# Fitting a minibinder to Staphostatin B

The starting design is a 66-residue minibinder with three helices. It rests two of them, along with the loop between helices 1 and 2, against Staphostatin B, a protease inhibitor from Staphylococcus aureus.

Target sequence: MYQLQFINLVYDTTKLTHLEQTNINLFIGNWSNHQLQKSICIRHGDDTSHNQYHILFIDTAHQRIKFSSIDNEEIIYILDYDDTQHILMQTSSKQGIGTSRPIVYERLV

Starting binder: MDRRLRRRFRRRLRRVAREFVEPGAIYFTDEDFEELLRRAEEAVANGMSEREFFRKVRRIFRAMVA

This is the structural model for those sequences.
Amino acid sequence: MYQLQFINLVYDTTKLTHLEQTNINLFIGNWSNHQLQKSICIRHGDDTSHNQYHILFIDTAHQRIKFSSIDNEEIIYILDYDDTQHILMQTSSKQGIGTSRPIVYERLV
Amino acid sequence: MDRRLRRRFRRRLRRVAREFVEPGAIYFTDEDFEELLRRAEEAVANGMSEREFFRKVRRIFRAMVA
Repeated sequence: MYQLQFINLVYDTTKLTHLEQTNINLFIGNWSNHQLQKSICIRHGDDTSHNQYHILFIDTAHQRIKFSSIDNEEIIYILDYDDTQHILMQTSSKQGIGTSRPIVYERLV
Repeated sequence: MDRRLRRRFRRRLRRVAREFVEPGAIYFTDEDFEELLRRAEEAVANGMSEREFFRKVRRIFRAMVA
């Protein structure tokens, strides 16, 4: 059975460059890892969304974003863009000790 | 720092490593291990119990790999 995670990214568009916005857009979509039976749905969100995640950092040079859930800010999610069909997700803690094994997610049609 | 206390902290950290690091779920350097040991010593010096500190560490790691 698949575990589905909804990720509604919340950020202030008036404070982002066009390049930063484009970088966030790379991750929007539905993605899955069939071996682990995990899926993520990444969307643009706002302060009325369920499952809100606040963007903490945007690294346009490496096509990476970092964000945290408003419900558990201790866990830092890290997404890396590989290509149009693949992204990688890892976690770390706010204190920065250790990182999870990366999970490769494939874009769903 | 008390050598007995430091040896006890290392045992607790090895238990965490057996659960999360040896299976490859969390990547953890020797420097990360020593840093976590230092933080355990600091937390206890500031009044946190050993049990509470390591319970928090395990909770964080479980959340990271969930």

In the binder's loop, Ala25 and Tyr27 form backbone hydrogen bonds with the target's Arg101 and Thr99. Binder residues Phe28, Asp32, Glu35, Leu36 and Arg39 gather around the target's Ile97. On helix 3, Ile60 and Ala63 meet the target's Glu74 and Ile75, while Met64 lies against its Thr91, Ser92 and Thr99.

All structures here are computed, and every outcome reflects a predicted interface score rather than a measured affinity. Each round mutates the baseline, the best binder so far, and is compared with it.

## The binder's tail and helix faces

What does p.Val65Ala do at the end of helix 3? It ranks lower than the starting design. Val65 only grazes the target's Lys38, yet with alanine the binder has no reliable placement. So light a contact does not readily explain the loss.

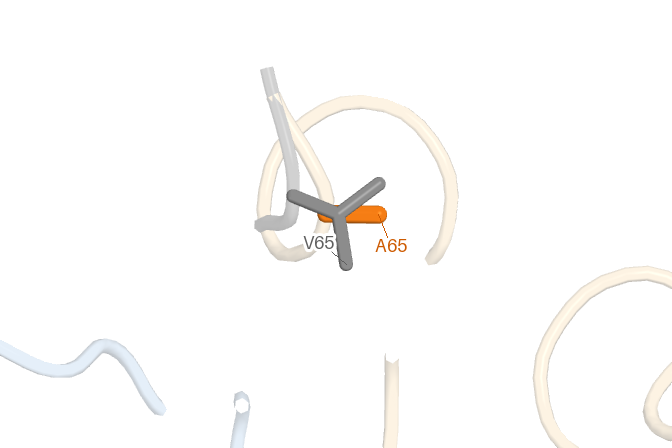
The site of p.Val65Ala, with the old side chain gray and the new one orange; target residues are blue in close-ups, but none is near enough here. These views use one predicted model apiece and draw its polar contacts as dashes; the discussion ignores those that don't recur across predictions.

How does p.Glu35Gln/p.Glu52Arg/p.Ala63Glu fare? It comes out about level, so the baseline stays. On helix 2, Gln35 touches the target's Ile97 as glutamate did, and position 52 on helix 3 has no lasting contact either way. Glu63 still meets the target's Ile75 and adds a hydrogen bond to its Asn72, with no net benefit to the set.

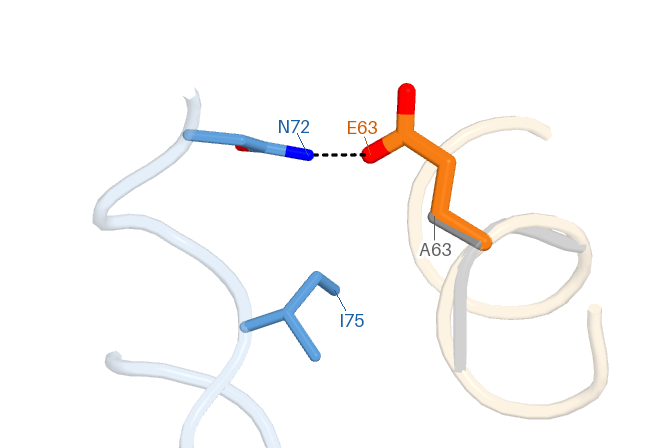
The p.Ala63Glu mutation beside target residues Asn72 and Ile75.

Does p.Ile60Met suit helix 3? It ranks far lower. Isoleucine rests against the target's Glu74, whereas the methionine variant cannot be placed with confidence. A longer, more flexible side chain may be hard to accommodate here.

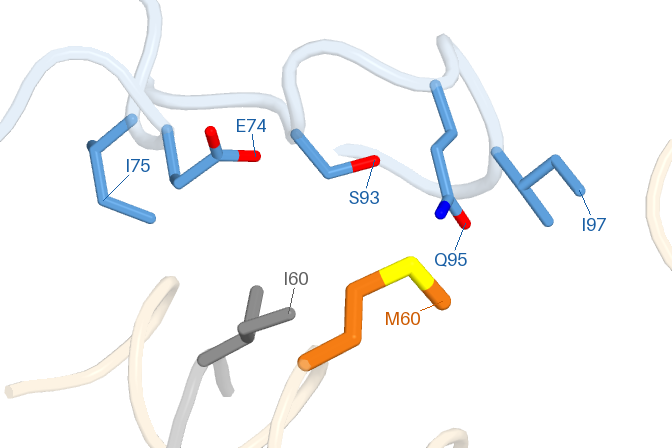
The p.Ile60Met mutation among target residues Glu74, Ile75, Ser93, Gln95 and Ile97.

What about an aromatic ring on helix 2, with p.Glu35Tyr? This is predicted to destabilize the complex greatly. Glu35 lies against the target's Ile97, and with tyrosine no dependable arrangement emerges. The ring may crowd the binder residues that share this isoleucine.

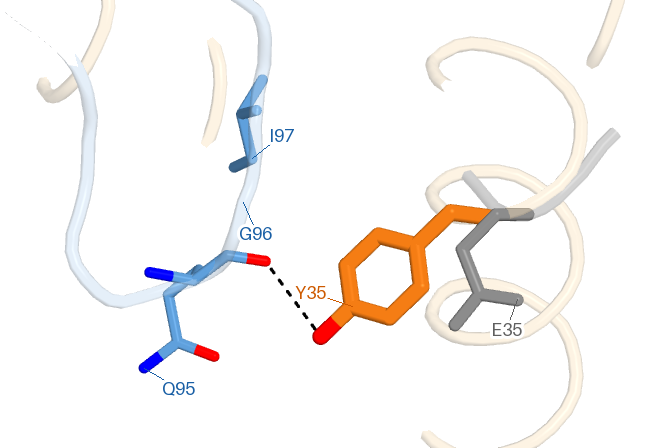
The p.Glu35Tyr mutation with target residues Gln95, Gly96 and Ile97.

## The binder loop facing the target's Thr99 and Arg101

What follows from p.Ile26Asp/p.Tyr27Arg/p.Arg39Leu? The variant comes out far behind in the prediction, and its position on the target is uncertain. In the baseline, Ile26 covers the target's Gly98, Tyr27 leans on its Arg101 and Pro102, and Arg39 hydrogen bonds to its Gln95. Putting a charge in place of Ile26, or an arginine beside the target's Arg101, could be costly, but this round cannot separate the effects.

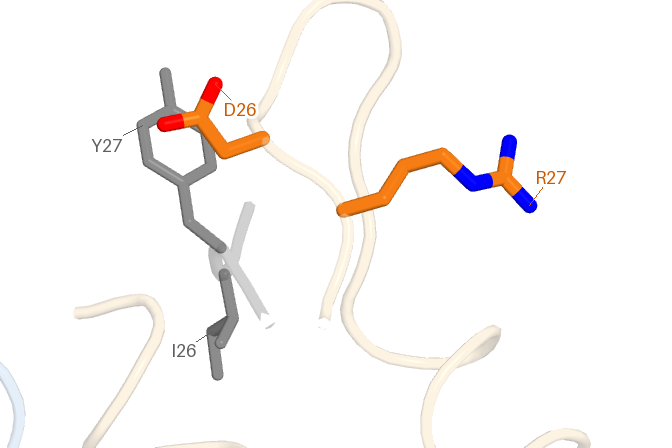
The p.Tyr27Arg and p.Ile26Asp mutations, with the old binder laid onto the new pose and no target residue near enough to draw.

How does the loop take p.Ala25Glu? The mutation is expected to hurt. The backbone bond to the target's Arg101 survives, but the new side chain gains no partner. Nearby contacts shift: despite some new packing, binder Tyr27 leaves target Pro102, binder Phe28 leaves target Ile97, and binder Arg39 loses a hydrogen bond to target Gln95. Those losses may outweigh the gains.

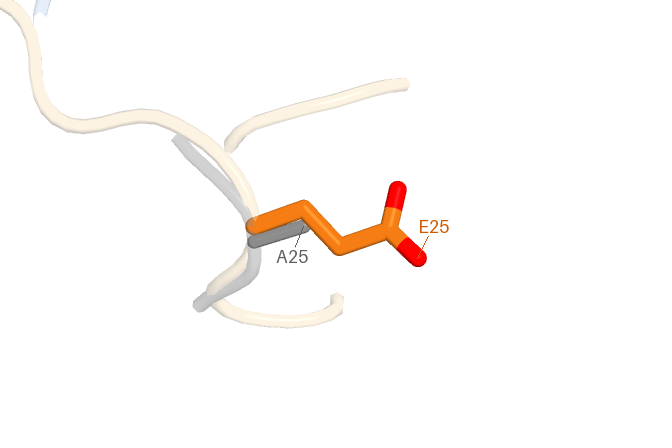
The site of p.Ala25Glu, with no target residue close enough to show.

Where does p.Pro23Gly/p.Tyr27Asp/p.Arg39Leu land? It roughly ties with the baseline and is not kept. Loop position 23 has no stable contact before or after. Asp27 preserves the backbone bond to the target's Thr99 and trades ring packing for a salt bridge to its Arg101, while Leu39 touches the target's Gln95 without arginine's hydrogen bonds. A tie could hide mutations pulling in opposite directions.

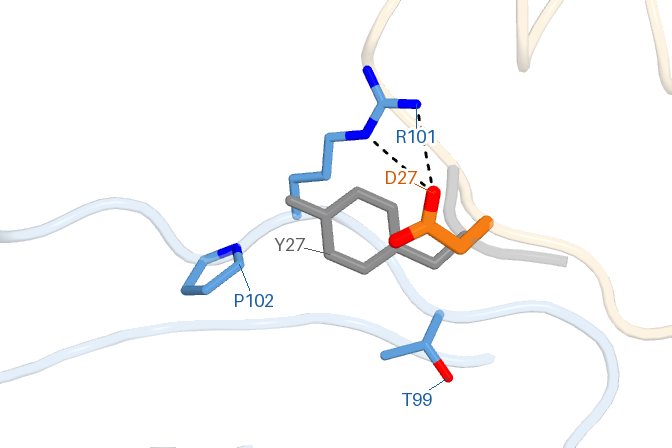
The p.Tyr27Asp mutation with target residues Thr99, Arg101 and Pro102.

## Helix 3 beside the target's Glu74 and Ile75

What does p.Ala63Glu do alone? It ranks about the same, leaving the baseline in place. Like alanine, glutamate lies against the target's Ile75, and it again reaches the target's Asn72. The hydrogen bond may only repay the cost of drawing a charged group partly out of water.

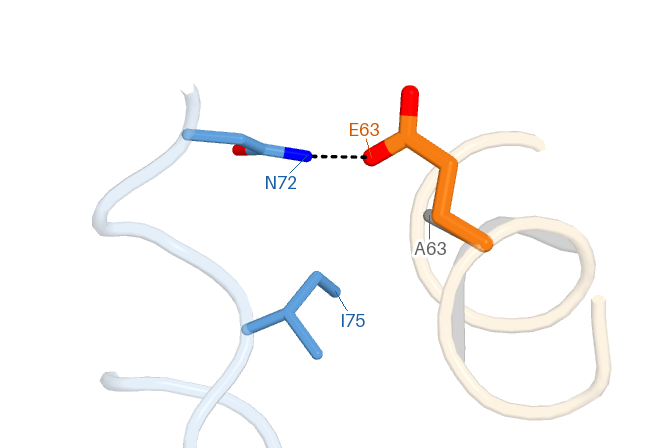
The p.Ala63Glu mutation next to the target's Asn72 and Ile75.

And how does p.Ile60Thr compare? It ranks higher and becomes the baseline. Where isoleucine presses on the target's Glu74, threonine only brushes its Glu74, Ile75 and Ser93. Taken with the methionine result, this suggests that a small, polar side chain suits this partly polar patch better than a larger hydrophobic one.

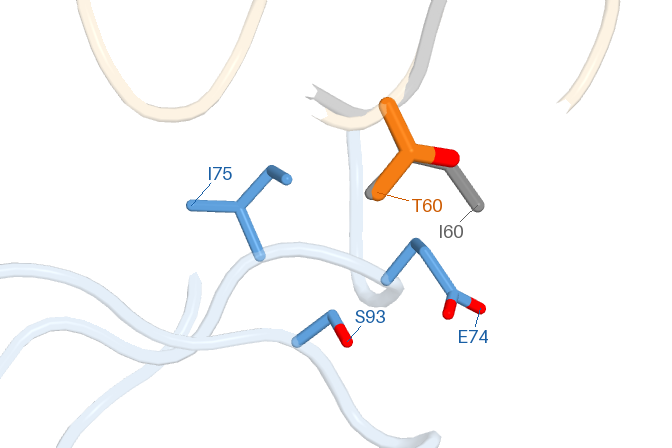
The p.Ile60Thr mutation with target residues Glu74, Ile75 and Ser93.

## The binder loop and the neighboring helices

With Thr60 in place, what does p.Ala25Glu do? The ranking is essentially unchanged, and alanine stays. Glu25 keeps the backbone bond to the target's Arg101 and now adds a salt bridge to it, while binder Arg39 loses its bond to the backbone of target Gln95. Even with a charge partner, glutamate brings no predicted advantage here.

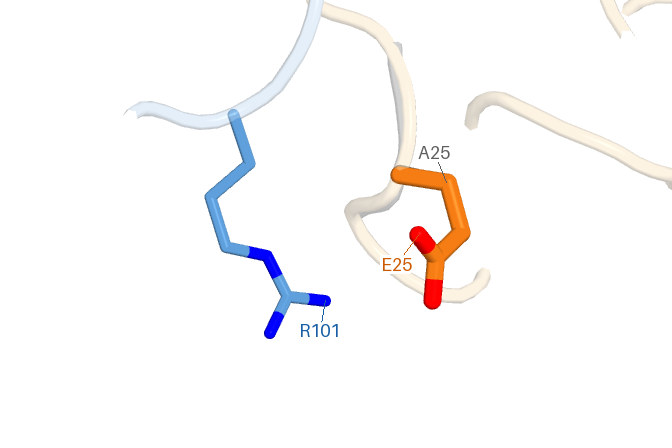
The p.Ala25Glu mutation beside the target's Arg101.

How does helix 2 respond to p.Asp32Tyr? The variant is far inferior by the score. Asp32 sits against the target's Ile97, and its replacement leaves no trustworthy model of the complex. As at binder position 35, a large ring may not fit the space around that isoleucine.

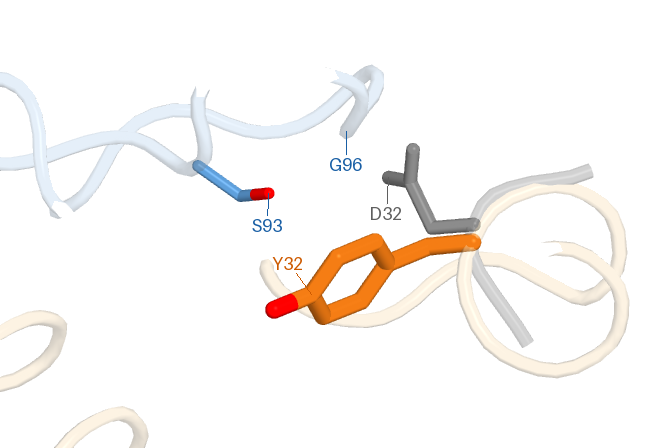
The p.Asp32Tyr mutation near target residues Ser93 and Gly96, with the old binder laid onto the new pose.

What is the effect of p.Ala63Asn on helix 3? It comes out behind in the prediction. Both side chains touch the target's Ile75, so the contacts do not explain the drop. One possibility is that asparagine favors a helix less than either alanine or glutamate does.

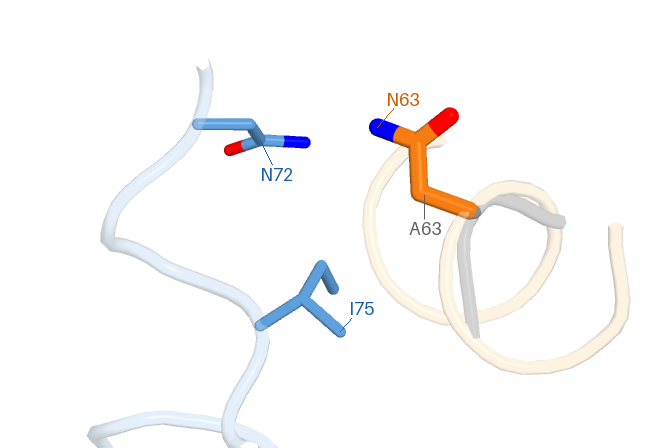
The p.Ala63Asn mutation with target residues Asn72 and Ile75.

What happens with the larger side chains of p.Pro23Tyr/p.Ala25Trp/p.Ala63Ile? Together they are expected to hurt badly. In the baseline, Pro23 skims the target's Arg101, Ala25 bonds to that residue's backbone, and Ala63 meets the target's Ile75. The variant has no convincing placement, perhaps because of the added bulk, though no single mutation can be blamed.

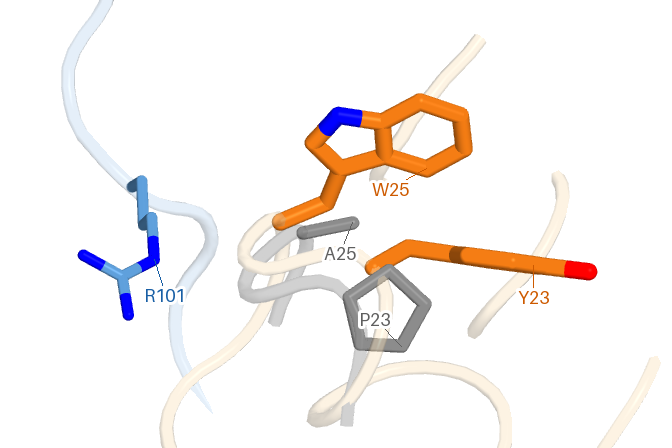
The p.Ala25Trp and p.Pro23Tyr mutations near the target's Arg101.

Does p.Tyr27Glu suit the loop? It ranks lower. The backbone bond to the target's Thr99 remains, but the packing against its Arg101 and Pro102 is gone, and binder Arg39 loses a hydrogen bond to target Gln95. Unlike the earlier aspartate, Glu27 forms no salt bridge, so it seems to give up the ring's contacts for nothing in return.

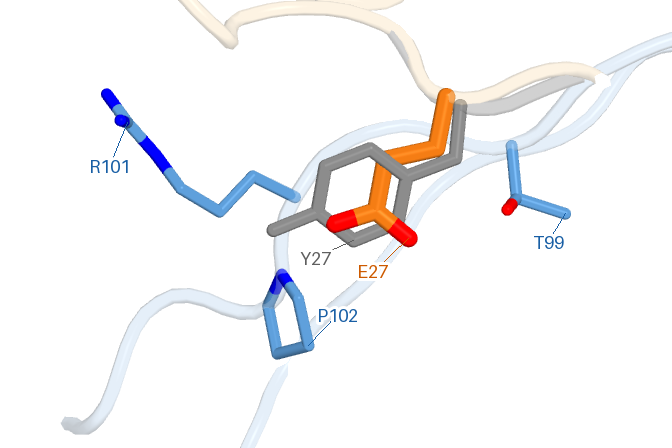
The p.Tyr27Glu mutation with target residues Thr99, Arg101 and Pro102.

## Around the target's Ile75 and Ile97, and out to the binder's ends

How does p.Val21Ala/p.Glu35Gln/p.Ala63Glu compare? It comes out ahead in the prediction, and all three mutations enter the baseline. Position 21, on helix 1, has no persistent target contact either way, while Gln35 and Glu63 maintain the packing against the target's Ile97 and Ile75.

The contact changes lie elsewhere. Binder Phe28 and Asp32 engage the target's Gly98, through packing and a hydrogen bond to its backbone, and binder Met64 reaches target Ser93. Binder Arg39 lets go of the target's Ile97 and Gln95 backbone. The binder may be settling into a better fit, but no variant isolates the cause.

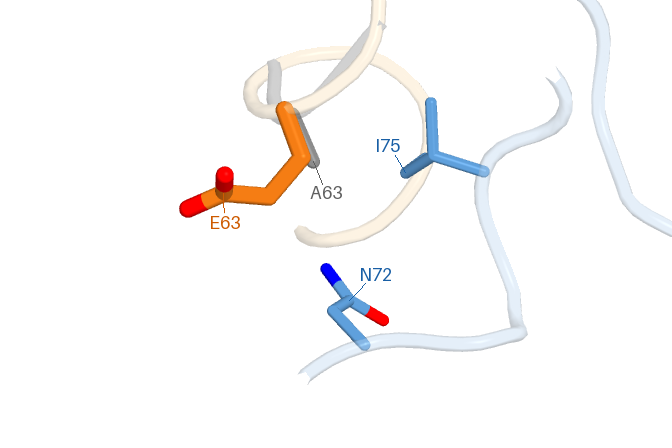
The p.Ala63Glu mutation alongside target residues Asn72 and Ile75.

What does p.Pro23Glu/p.Arg39His/p.Met64Tyr bring? It is predicted to destabilize the complex severely, and no clear binding geometry remains. Beforehand, Pro23 lightly touches the target's Arg101, Arg39 rests on its Gln95, and Met64 nestles among its Ile75, Thr91, Ser92, Ser93 and Thr99. A rigid ring may fit poorly where flexible methionine sits, though the other mutations could also contribute.

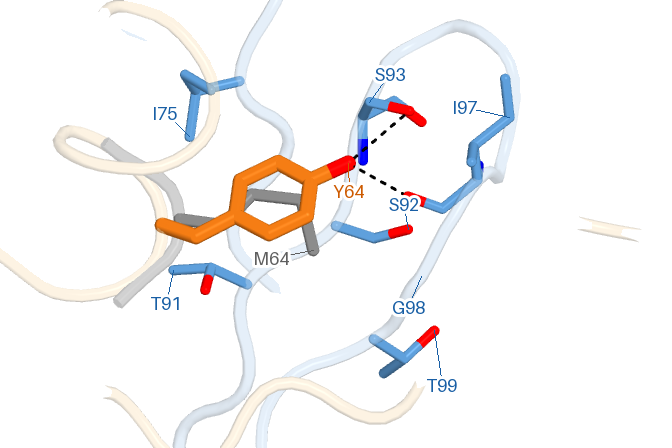
The p.Met64Tyr mutation among target residues Ile75, Thr91, Ser92, Ser93, Ile97, Gly98 and Thr99.

What if the loop and tail change together, in p.Tyr27Lys/p.Val65Tyr/p.Ala66Tyr? The design ranks much lower. In the baseline, the backbones of Tyr27 and Ala66 bond to the target's Thr99 and Lys38, and Val65 just reaches that lysine. The variant cannot be reliably positioned. Repulsion between binder Lys27 and target Arg101 is a plausible cause, as is crowding at the tail.

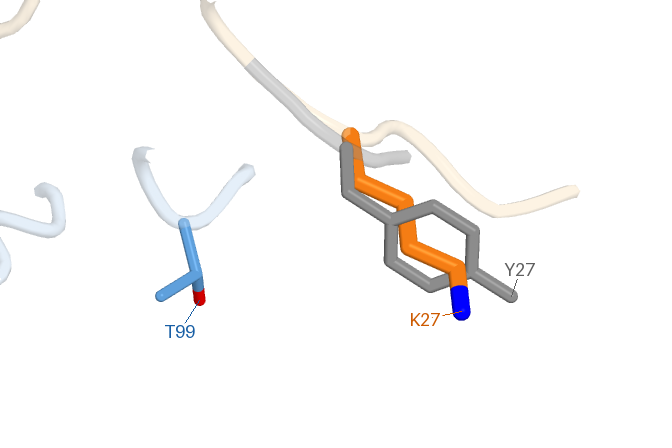
The p.Tyr27Lys mutation beside the target's Thr99.

What does p.Arg39Leu do by itself on helix 2? It is far superior by the score and is carried forward. Arginine at this stage only rests on the target's Gln95, whereas leucine covers both Gln95 and Ile97. Binder Phe28 also gains contact with that isoleucine, although binder Met64 loses touch with target Thr99. Leucine probably completes a hydrophobic cluster around Ile97. In its earlier appearances, the accompanying loop mutations or the different baseline may have masked this benefit.

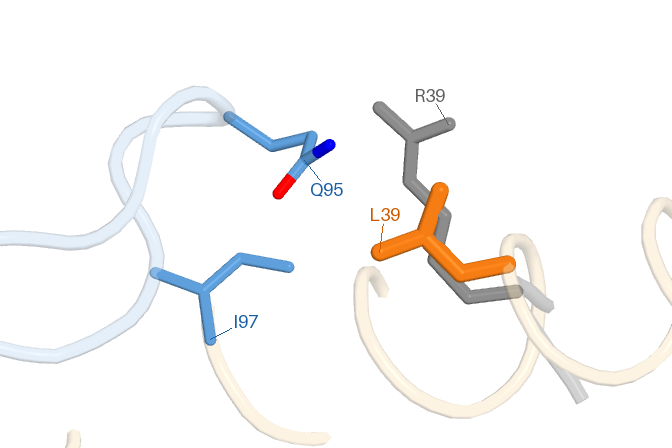
The p.Arg39Leu mutation with target residues Gln95 and Ile97.

How does p.Asp2Ser, near the binder's N-terminus, fare? It ranks about level and is not adopted. Neither side chain holds a contact with the target. Binder Phe28 slips off target Ile97, with no evident cost.

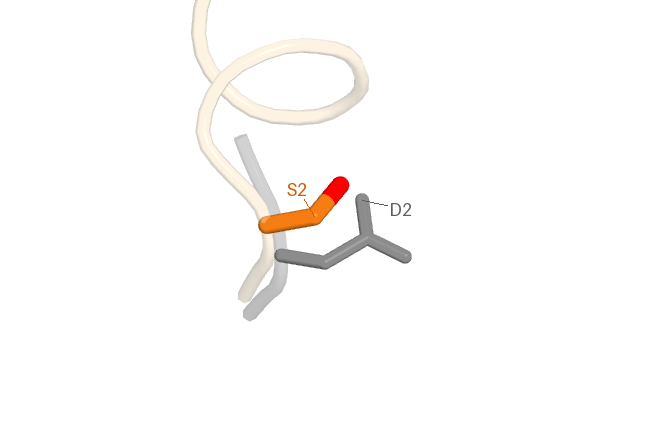
The site of p.Asp2Ser, with no target residue within drawing range.

## The interface as a whole

The best design overall carries p.Val21Ala/p.Glu35Gln/p.Arg39Leu/p.Ile60Thr/p.Ala63Glu. It ranks far higher than the start, and its interface is predicted with confidence.

Final binder: MDRRLRRRFRRRLRRVAREFAEPGAIYFTDEDFEQLLRLAEEAVANGMSEREFFRKVRRTFREMVA

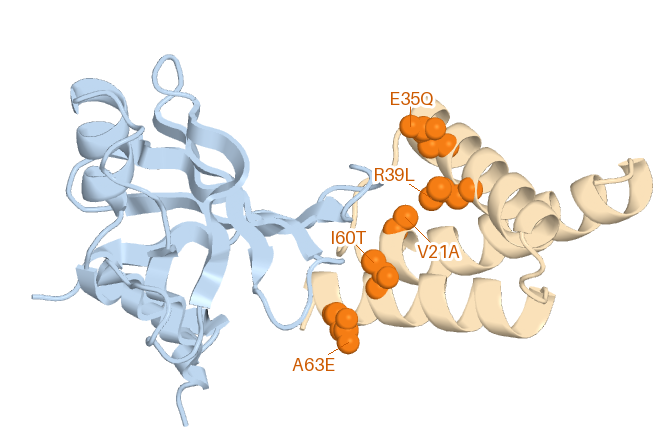
The whole final complex, with the target pale blue, the binder pale orange and the side chains that differ from the start as orange spheres.

The predictions favor a binder that closely surrounds the target's Ile97, here with Phe28, Asp32, Gln35, Leu36 and Leu39. Leucine in place of arginine at 39 gives the clearest gain. Glutamate and glutamine both appear acceptable at 35, while tyrosine at 32 or 35 is strongly disfavored.

The binder's loop contributes largely through its backbone, with Pro23, Gly24 and Ala25 bonding to the target's Arg101 and Tyr27 to its Thr99. Ile26 covers the target's Gly98. Alanine is enough at 25, and tyrosine is preferred to glutamate at 27. Positive charge at 27 and large rings at 23 and 25 look risky, although they appear only in combinations.

On helix 3, the predictions favor small, polar threonine at 60 over isoleucine and especially methionine, and alanine or glutamate at 63 over asparagine. They also support keeping Met64 against the target strand from Thr91 to Ser93, valine at 65, and the Ala66 backbone near the target's Lys38. Across the site, added bulk tends to rank poorly, and an extra hydrogen bond or salt bridge does not by itself lift a design. The favored binder preserves the loop's backbone pairing, treads lightly beside the target's Glu74 and fits snugly around its Ile97.